User: The target is a soluble inorganic pyrophosphatase from vascular plants.

Target sequence: MSSLTDAPAKSSGSSHPHPPLNERILSSLSRRSVAAHPWHDLEIGPGAPTIFNCVVEIGKGSKVKYELDKKTGLIKVDRVLYSSVVYPHNYGFIPRTLCEDNDPMDVLVIMQEPILPGCFLRAKAIGLMPMIDQGERDDKIIAVCADDPEYRHYTDIKELPPHRLAEIRRFFEDYKKNENKEVAVEDFLPATEAYKAIQYSMDLYATYIVESLRR

Starting binder: PSAAELREYALALGRRHTHRLAELRRRSVEEGDPELASPETLAAVDRRYFDNMRIIREHLEELRRQ

Modelled complex:
Amino acid sequence: MSSLTDAPAKSSGSSHPHPPLNERILSSLSRRSVAAHPWHDLEIGPGAPTIFNCVVEIGKGSKVKYELDKKTGLIKVDRVLYSSVVYPHNYGFIPRTLCEDNDPMDVLVIMQEPILPGCFLRAKAIGLMPMIDQGERDDKIIAVCADDPEYRHYTDIKELPPHRLAEIRRFFEDYKKNENKEVAVEDFLPATEAYKAIQYSMDLYATYIVESLRR
Amino acid sequence: PSAAELREYALALGRRHTHRLAELRRRSVEEGDPELASPETLAAVDRRYFDNMRIIREHLEELRRQ
Repeated sequence: MSSLTDAPAKSSGSSHPHPPLNERILSSLSRRSVAAHPWHDLEIGPGAPTIFNCVVEIGKGSKVKYELDKKTGLIKVDRVLYSSVVYPHNYGFIPRTLCEDNDPMDVLVIMQEPILPGCFLRAKAIGLMPMIDQGERDDKIIAVCADDPEYRHYTDIKELPPHRLAEIRRFFEDYKKNENKEVAVEDFLPATEAYKAIQYSMDLYATYIVESLRR
Repeated sequence: PSAAELREYALALGRRHTHRLAELRRRSVEEGDPELASPETLAAVDRRYFDNMRIIREHLEELRRQ
């Protein structure tokens, strides 16, 4: 019964005394659903586009810009920001969404505590921050954590004090200035515009998936 | 994808198709570019939509036979 274990295609011609553990073992584990890709494998949630799961890339207060590695699904370090500013709130992406720049929809999540990169949470959209980054539209969803008792009752961005919005605007306008890149933040829009933007990105993702089935 | 997911994707494609047509017509007027809403352009958008819907129907039928 055990005779077939020796036949499979195995990358054994290595100079190491034992096979590479990471690639083979991780591949085996991922087939048992451990190696989920958070962009594609995490459900957006039944309350979308109003309430949705999101994956935190960058914790509140971080100077390190983390990002999703689209190939592996891991959260990787992109760079340390040049400026002395830090991310004012938790920042990440909405699973199973796609924007015109081929990235998932970005979200800034207002809540009491920083969240570790790679964790996911339930967010509630309260507004939209229209943004032009180097000539390209790069709008962000403004949300609160649906499970944070301090913030879960907010329904629209106009309920936030103006200084909170000014802090967010200043961060995004300034964080690339030492890299000689221009960012323009437009007027914040209400929750209803956020719902439309999220729905649009869900629909674009659906189109992407259907087209991939053509093969 | 499951049959339920494929049905949701069909709804998503419909919403996107309606939005795409409306956007092309709006831009044609606002930007003064009638080619954006020419019969050829709109027909190409329609063909892509119907082709994607065919893909969904084929996958739903395949799942039904299982």

Advisor: All structures and binding outcomes here are computed predictions, not assay results.

User: Binder Ile55, in helix 2, rests against target Val210, Leu213 and Arg214. What's the effect of p.Ile55Met on binding?

Advisor: Strongly negative, by prediction. No reliable binding pose emerges. Methionine is also hydrophobic, so isoleucine's compact, branched shape may be what matters.

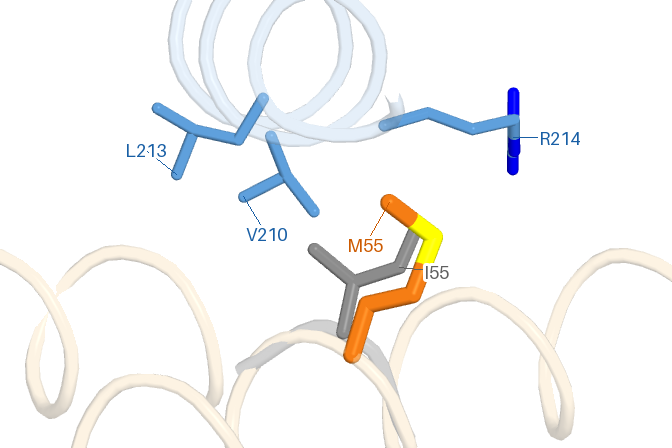
The p.Ile55Met mutation, old side chain gray and new orange, with target Val210, Leu213 and Arg214 in blue. Dashes in these pictures mark polar contacts in a single prediction; a bond that most other predictions lack is treated as absent in the text.

User: At that same site, is p.Ile55Phe a help, a hindrance, or neither?

Advisor: A predicted hindrance. The binder's placement is again uncertain, perhaps because a rigid aromatic ring fits this patch poorly.

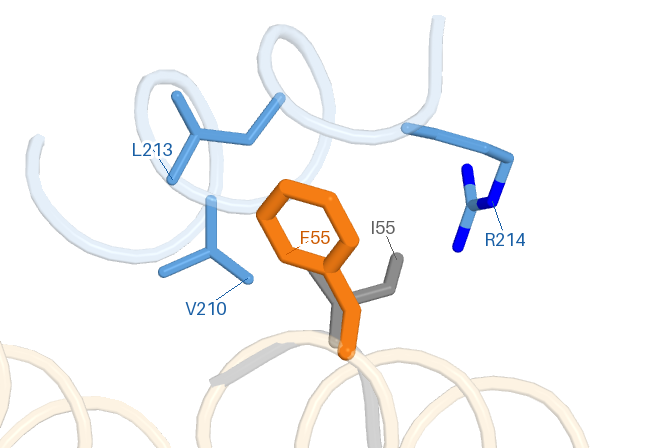
The p.Ile55Phe mutation beside target Val210, Leu213 and Arg214.

User: Binder Tyr9, in helix 1, covers target Ala206, Ile209 and Val210. Is the p.Tyr9Gln design predicted to be the better binder?

Advisor: No, predicted far worse. It finds no convincing pose. Polar glutamine probably cannot replace a broad ring lying over nonpolar side chains.

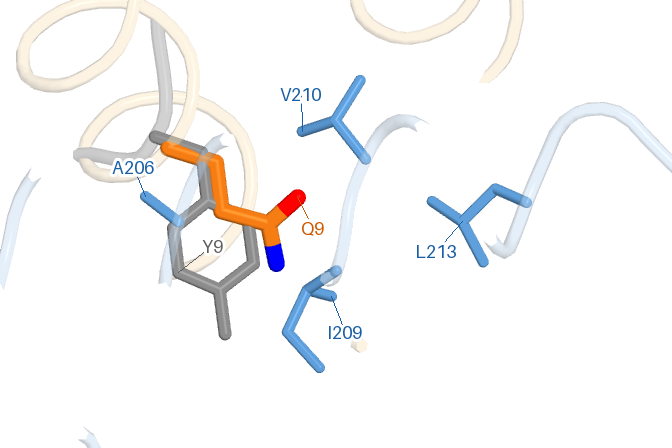
The p.Tyr9Gln mutation near target Ala206, Ile209 and Val210.

User: Pro1, in the binder's opening loop, touches target Leu213. Would p.Pro1Met make the binder better?

Advisor: Probably, yes; predicted binding improves, making this the best design so far. Met1 still touches Leu213, and its flexible hydrophobic chain may fit there better. Binder Arg16 and Asn52 also gain packing against target Asp203 and Glu211, respectively.

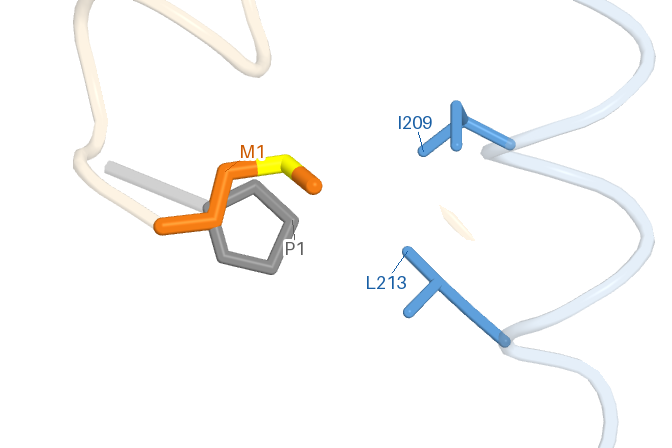
The p.Pro1Met mutation with target Ile209 and Leu213.

User: Binder Ala12, in helix 1, sits against target Asp203. Does adding p.Ala12Lys give a tighter hold?

Advisor: Seemingly not; the modelled grip loosens. Lys12 reaches target Met202, Asp203 and Ala206, and binder Arg15 picks up target Gln199. These added contacts don't explain the decline, though a long side chain may be awkward here.

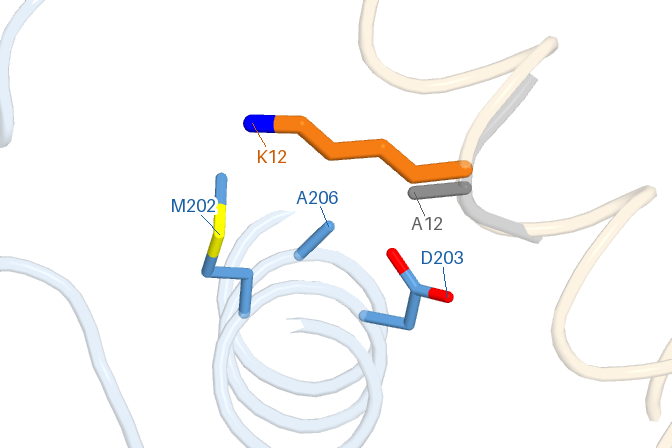
The p.Ala12Lys mutation beside target Met202, Asp203 and Ala206.

User: Should I prioritize p.Ala12Gly with p.Phe50Glu? Binder Ala12 meets target Asp203, while binder Phe50, in helix 2, has no consistent target contact.

Advisor: No, deprioritize it; predicted binding falls sharply. Neither new residue engages the target, and the binder shifts. Its Met1 leaves target Leu213, its Tyr9 leaves target Val210, and its Glu5 loses a salt bridge to target Arg96. Acidic residues on the two chains also draw close. Glycine may destabilize the helix, but this design cannot separate the mutations.

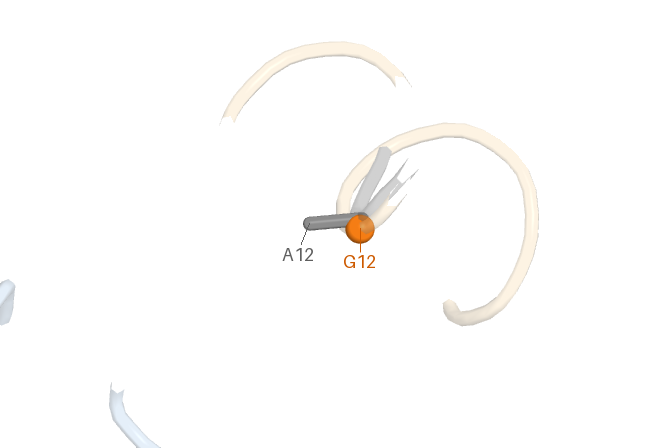
The binder's p.Ala12Gly site, with no target residue close enough to draw.

User: Binder Met1 lies against target Leu213. What's the effect of p.Met1Gln?

Advisor: Predicted to be very negative. No dependable pose remains. Glutamine is about methionine's size but polar, which suggests that this leucine prefers a nonpolar partner such as methionine or proline.

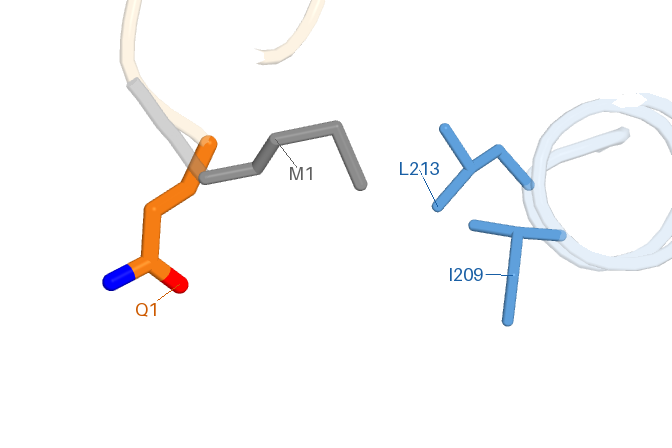
The p.Met1Gln mutation near target Ile209 and Leu213.

User: Binder Arg16, in helix 1, hydrogen-bonds to target Tyr200 and leans on Asp203 and Leu204. What's your verdict on p.Arg16His: help, hindrance, or neither?

Advisor: A predicted help, so His16 joins Met1 in the best design so far. Histidine packs against target Tyr200, giving up arginine's other contacts, and binder Glu5 loses its salt bridge to target Arg96. A shorter, less flexible side chain may be easier to seat here.

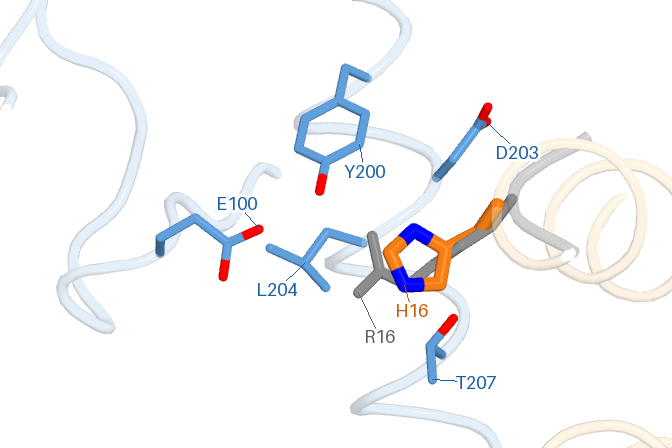
The p.Arg16His mutation among target Tyr200, Asp203, Leu204 and Thr207.

User: In binder helix 2, Arg54 has no lasting target contact and His59 touches target Leu213. Is p.Arg54Tyr with p.His59Val predicted to bind better?

Advisor: No, predicted much worse. The binder cannot be placed reliably. Valine might be too short to reach Leu213, but either mutation could be responsible.

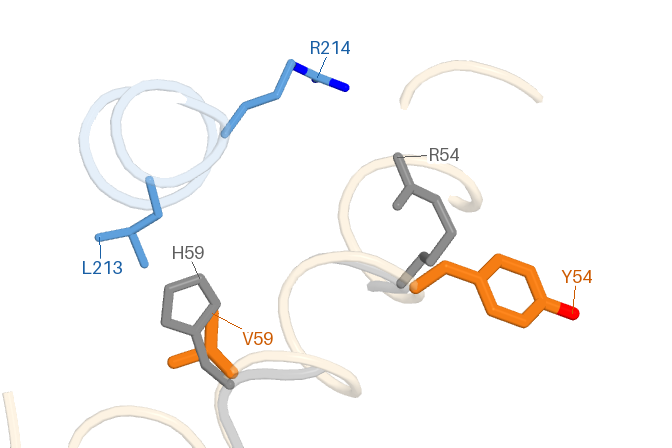
The p.Arg54Tyr and p.His59Val mutations with target Leu213 and Arg214.

User: Binder His16 and His19, a helical turn apart, both contact target Tyr200. Would p.His16Asn with p.His19Tyr improve things?

Advisor: Probably not; predicted binding looks worse. Tyr19 keeps the contact, while Asn16 only grazes target Tyr200, Asp203, Leu204 and Thr207. Looser packing by the small, polar asparagine is a plausible cause, though neither mutation is tested alone.

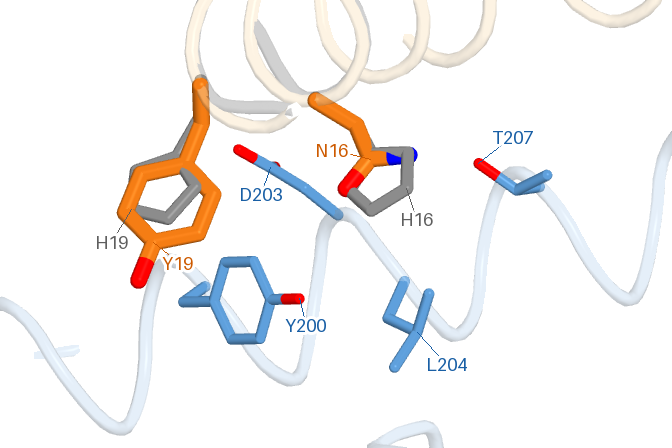
The p.His16Asn and p.His19Tyr mutations near target Tyr200, Asp203, Leu204 and Thr207.

User: Binder Asn52, in helix 2, nestles against target Val210 and Glu211, hydrogen-bonding to the latter. Does the p.Asn52Gly design hold on more tightly?

Advisor: Seemingly not; its predicted grip loosens greatly. No clear pose emerges. Glycine has no side chain for packing or hydrogen bonding, and it may also weaken the helix.

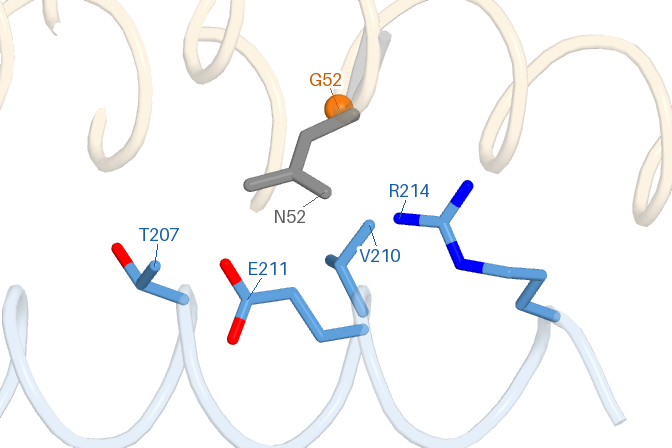
The p.Asn52Gly mutation beside target Thr207, Val210, Glu211 and Arg214.

User: Binder His16 contacts target Tyr200, and binder His59 contacts target Leu213. Should I prioritize p.His16Val with p.His59Arg?

Advisor: Yes, prioritize it; predicted binding rises, and both mutations enter the best design so far. Val16 fits against target Asp203, Leu204 and Thr207. Arg59 keeps the Leu213 contact and hydrogen-bonds to that residue's backbone, while binder Asp51 loses its salt bridge to target Arg214. The gain could reflect valine's compact packing, the new bond, or both.

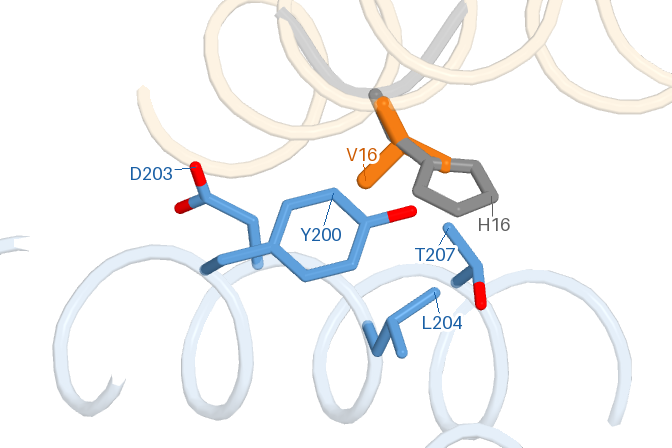
The p.His16Val mutation among target Tyr200, Asp203, Leu204 and Thr207.

User: Starting from those Val16 and Arg59 contacts, what's the effect of p.Val16Tyr with p.Arg59Leu?

Advisor: Strongly negative in the prediction. There is no trustworthy pose to inspect. Tyrosine may crowd the target helix, and leucine's side chain cannot donate arginine's hydrogen bond, but their separate effects are unknown.

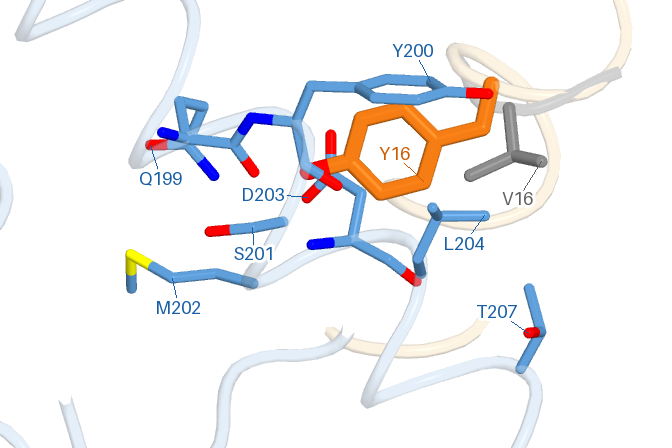
The p.Val16Tyr mutation with target Tyr200, Asp203, Leu204, Thr207 and their neighbours.

User: Binder Leu13, in helix 1, meets target Thr207 and Val210, while binder Ile55 meets target Val210, Leu213 and Arg214. Is p.Leu13Tyr with p.Ile55Leu a help, a hindrance, or neither?

Advisor: A large predicted hindrance. Tyr13 merely brushes target Ala206, and Leu55 retains only Val210. The binder shifts, pulling its Tyr9, Val16 and His19 off target Val210, Leu204 and Tyr200, respectively. Either change in shape could spoil a close fit.

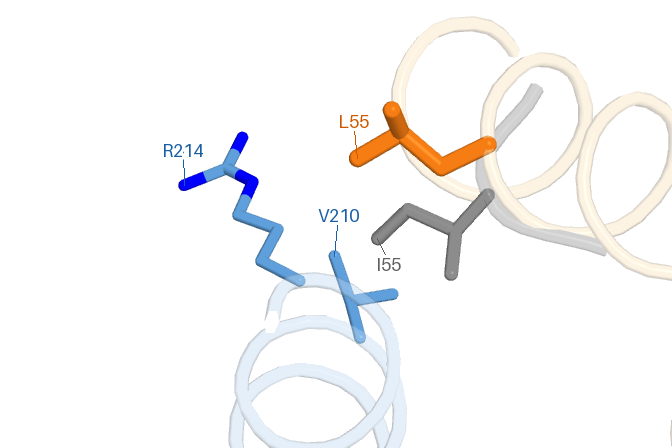
The p.Ile55Leu mutation beside target Val210 and Arg214.

User: At those same sites, is p.Leu13Thr with p.Ile55Gln predicted to be better?

Advisor: No, predicted far worse. Thr13 hardly reaches target Thr207 and Val210, although Gln55 keeps isoleucine's partners and hydrogen-bonds to the backbone of target Leu213. The pose moves, and binder Asn52 loses packing against target Glu211. The added bond apparently cannot compensate for making this hydrophobic patch more polar.

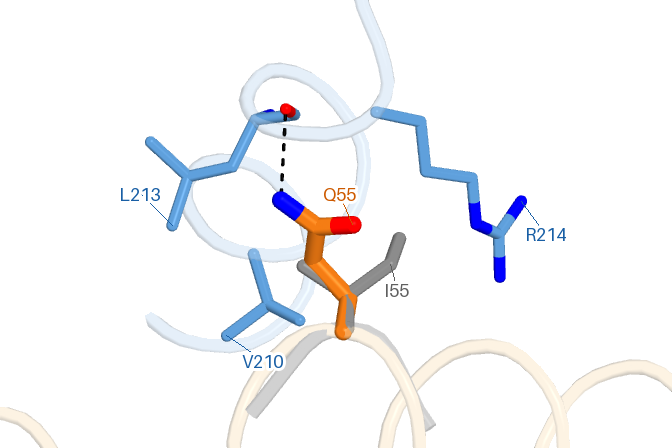
The p.Ile55Gln mutation with target Val210, Leu213 and Arg214.

User: Binder Phe50 makes no persistent target contact. Would p.Phe50Glu alone make the binder better?

Advisor: Probably not; predicted binding looks about unchanged, so Phe50 stays. Glu50 doesn't engage the target either. This points to p.Ala12Gly as the likelier cause of the earlier pair's decline, although the surrounding design has since changed.

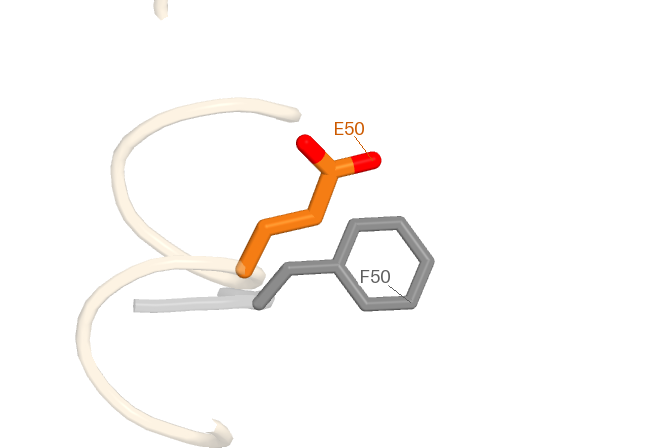
The binder's p.Phe50Glu site, with no target residue near enough to show.

User: Which design comes out best overall?

Advisor: The one carrying p.Pro1Met, p.Arg16Val and p.His59Arg, which has a confidently modelled interface and is predicted to bind far better than the start: MSAAELREYALALGRVHTHRLAELRRRSVEEGDPELASPETLAAVDRRYFDNMRIIRERLEELRRQ

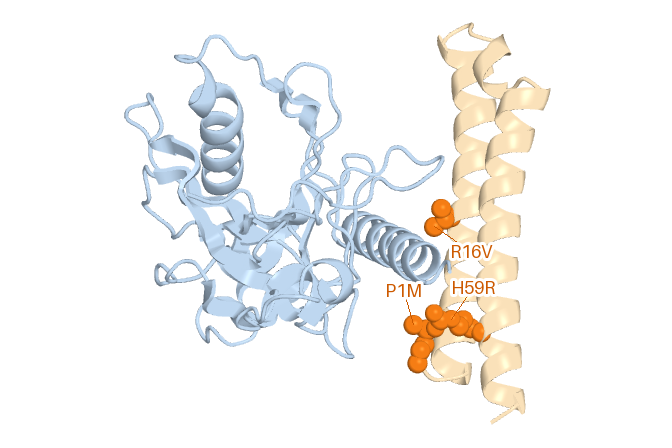
The final complex, target pale blue and binder pale orange, with side chains that differ from the start as orange spheres.

User: What does this target want from a binder?

Advisor: The predictions favor closely fitted, largely hydrophobic packing along the target helix from Tyr200 to Leu213. Binder Tyr9, Leu13, Ile55 and Ile56 gather around target Val210, as does binder Asn52, which also hydrogen-bonds to target Glu211. Binder His19 rests on target Tyr200. Binder Arg15, Arg20 and Arg48 form salt bridges with target Asp203, Glu100 and Glu211, respectively, though their importance is untested.

On the binder, the predictions also favor nonpolar methionine at position 1, small alanine at 12, and compact valine at 16 together with a hydrogen-bonding arginine at 59. They argue against glycine at helical contact sites, polar replacements for the hydrophobic contacts, and reshaping Ile55, even with another hydrophobic residue.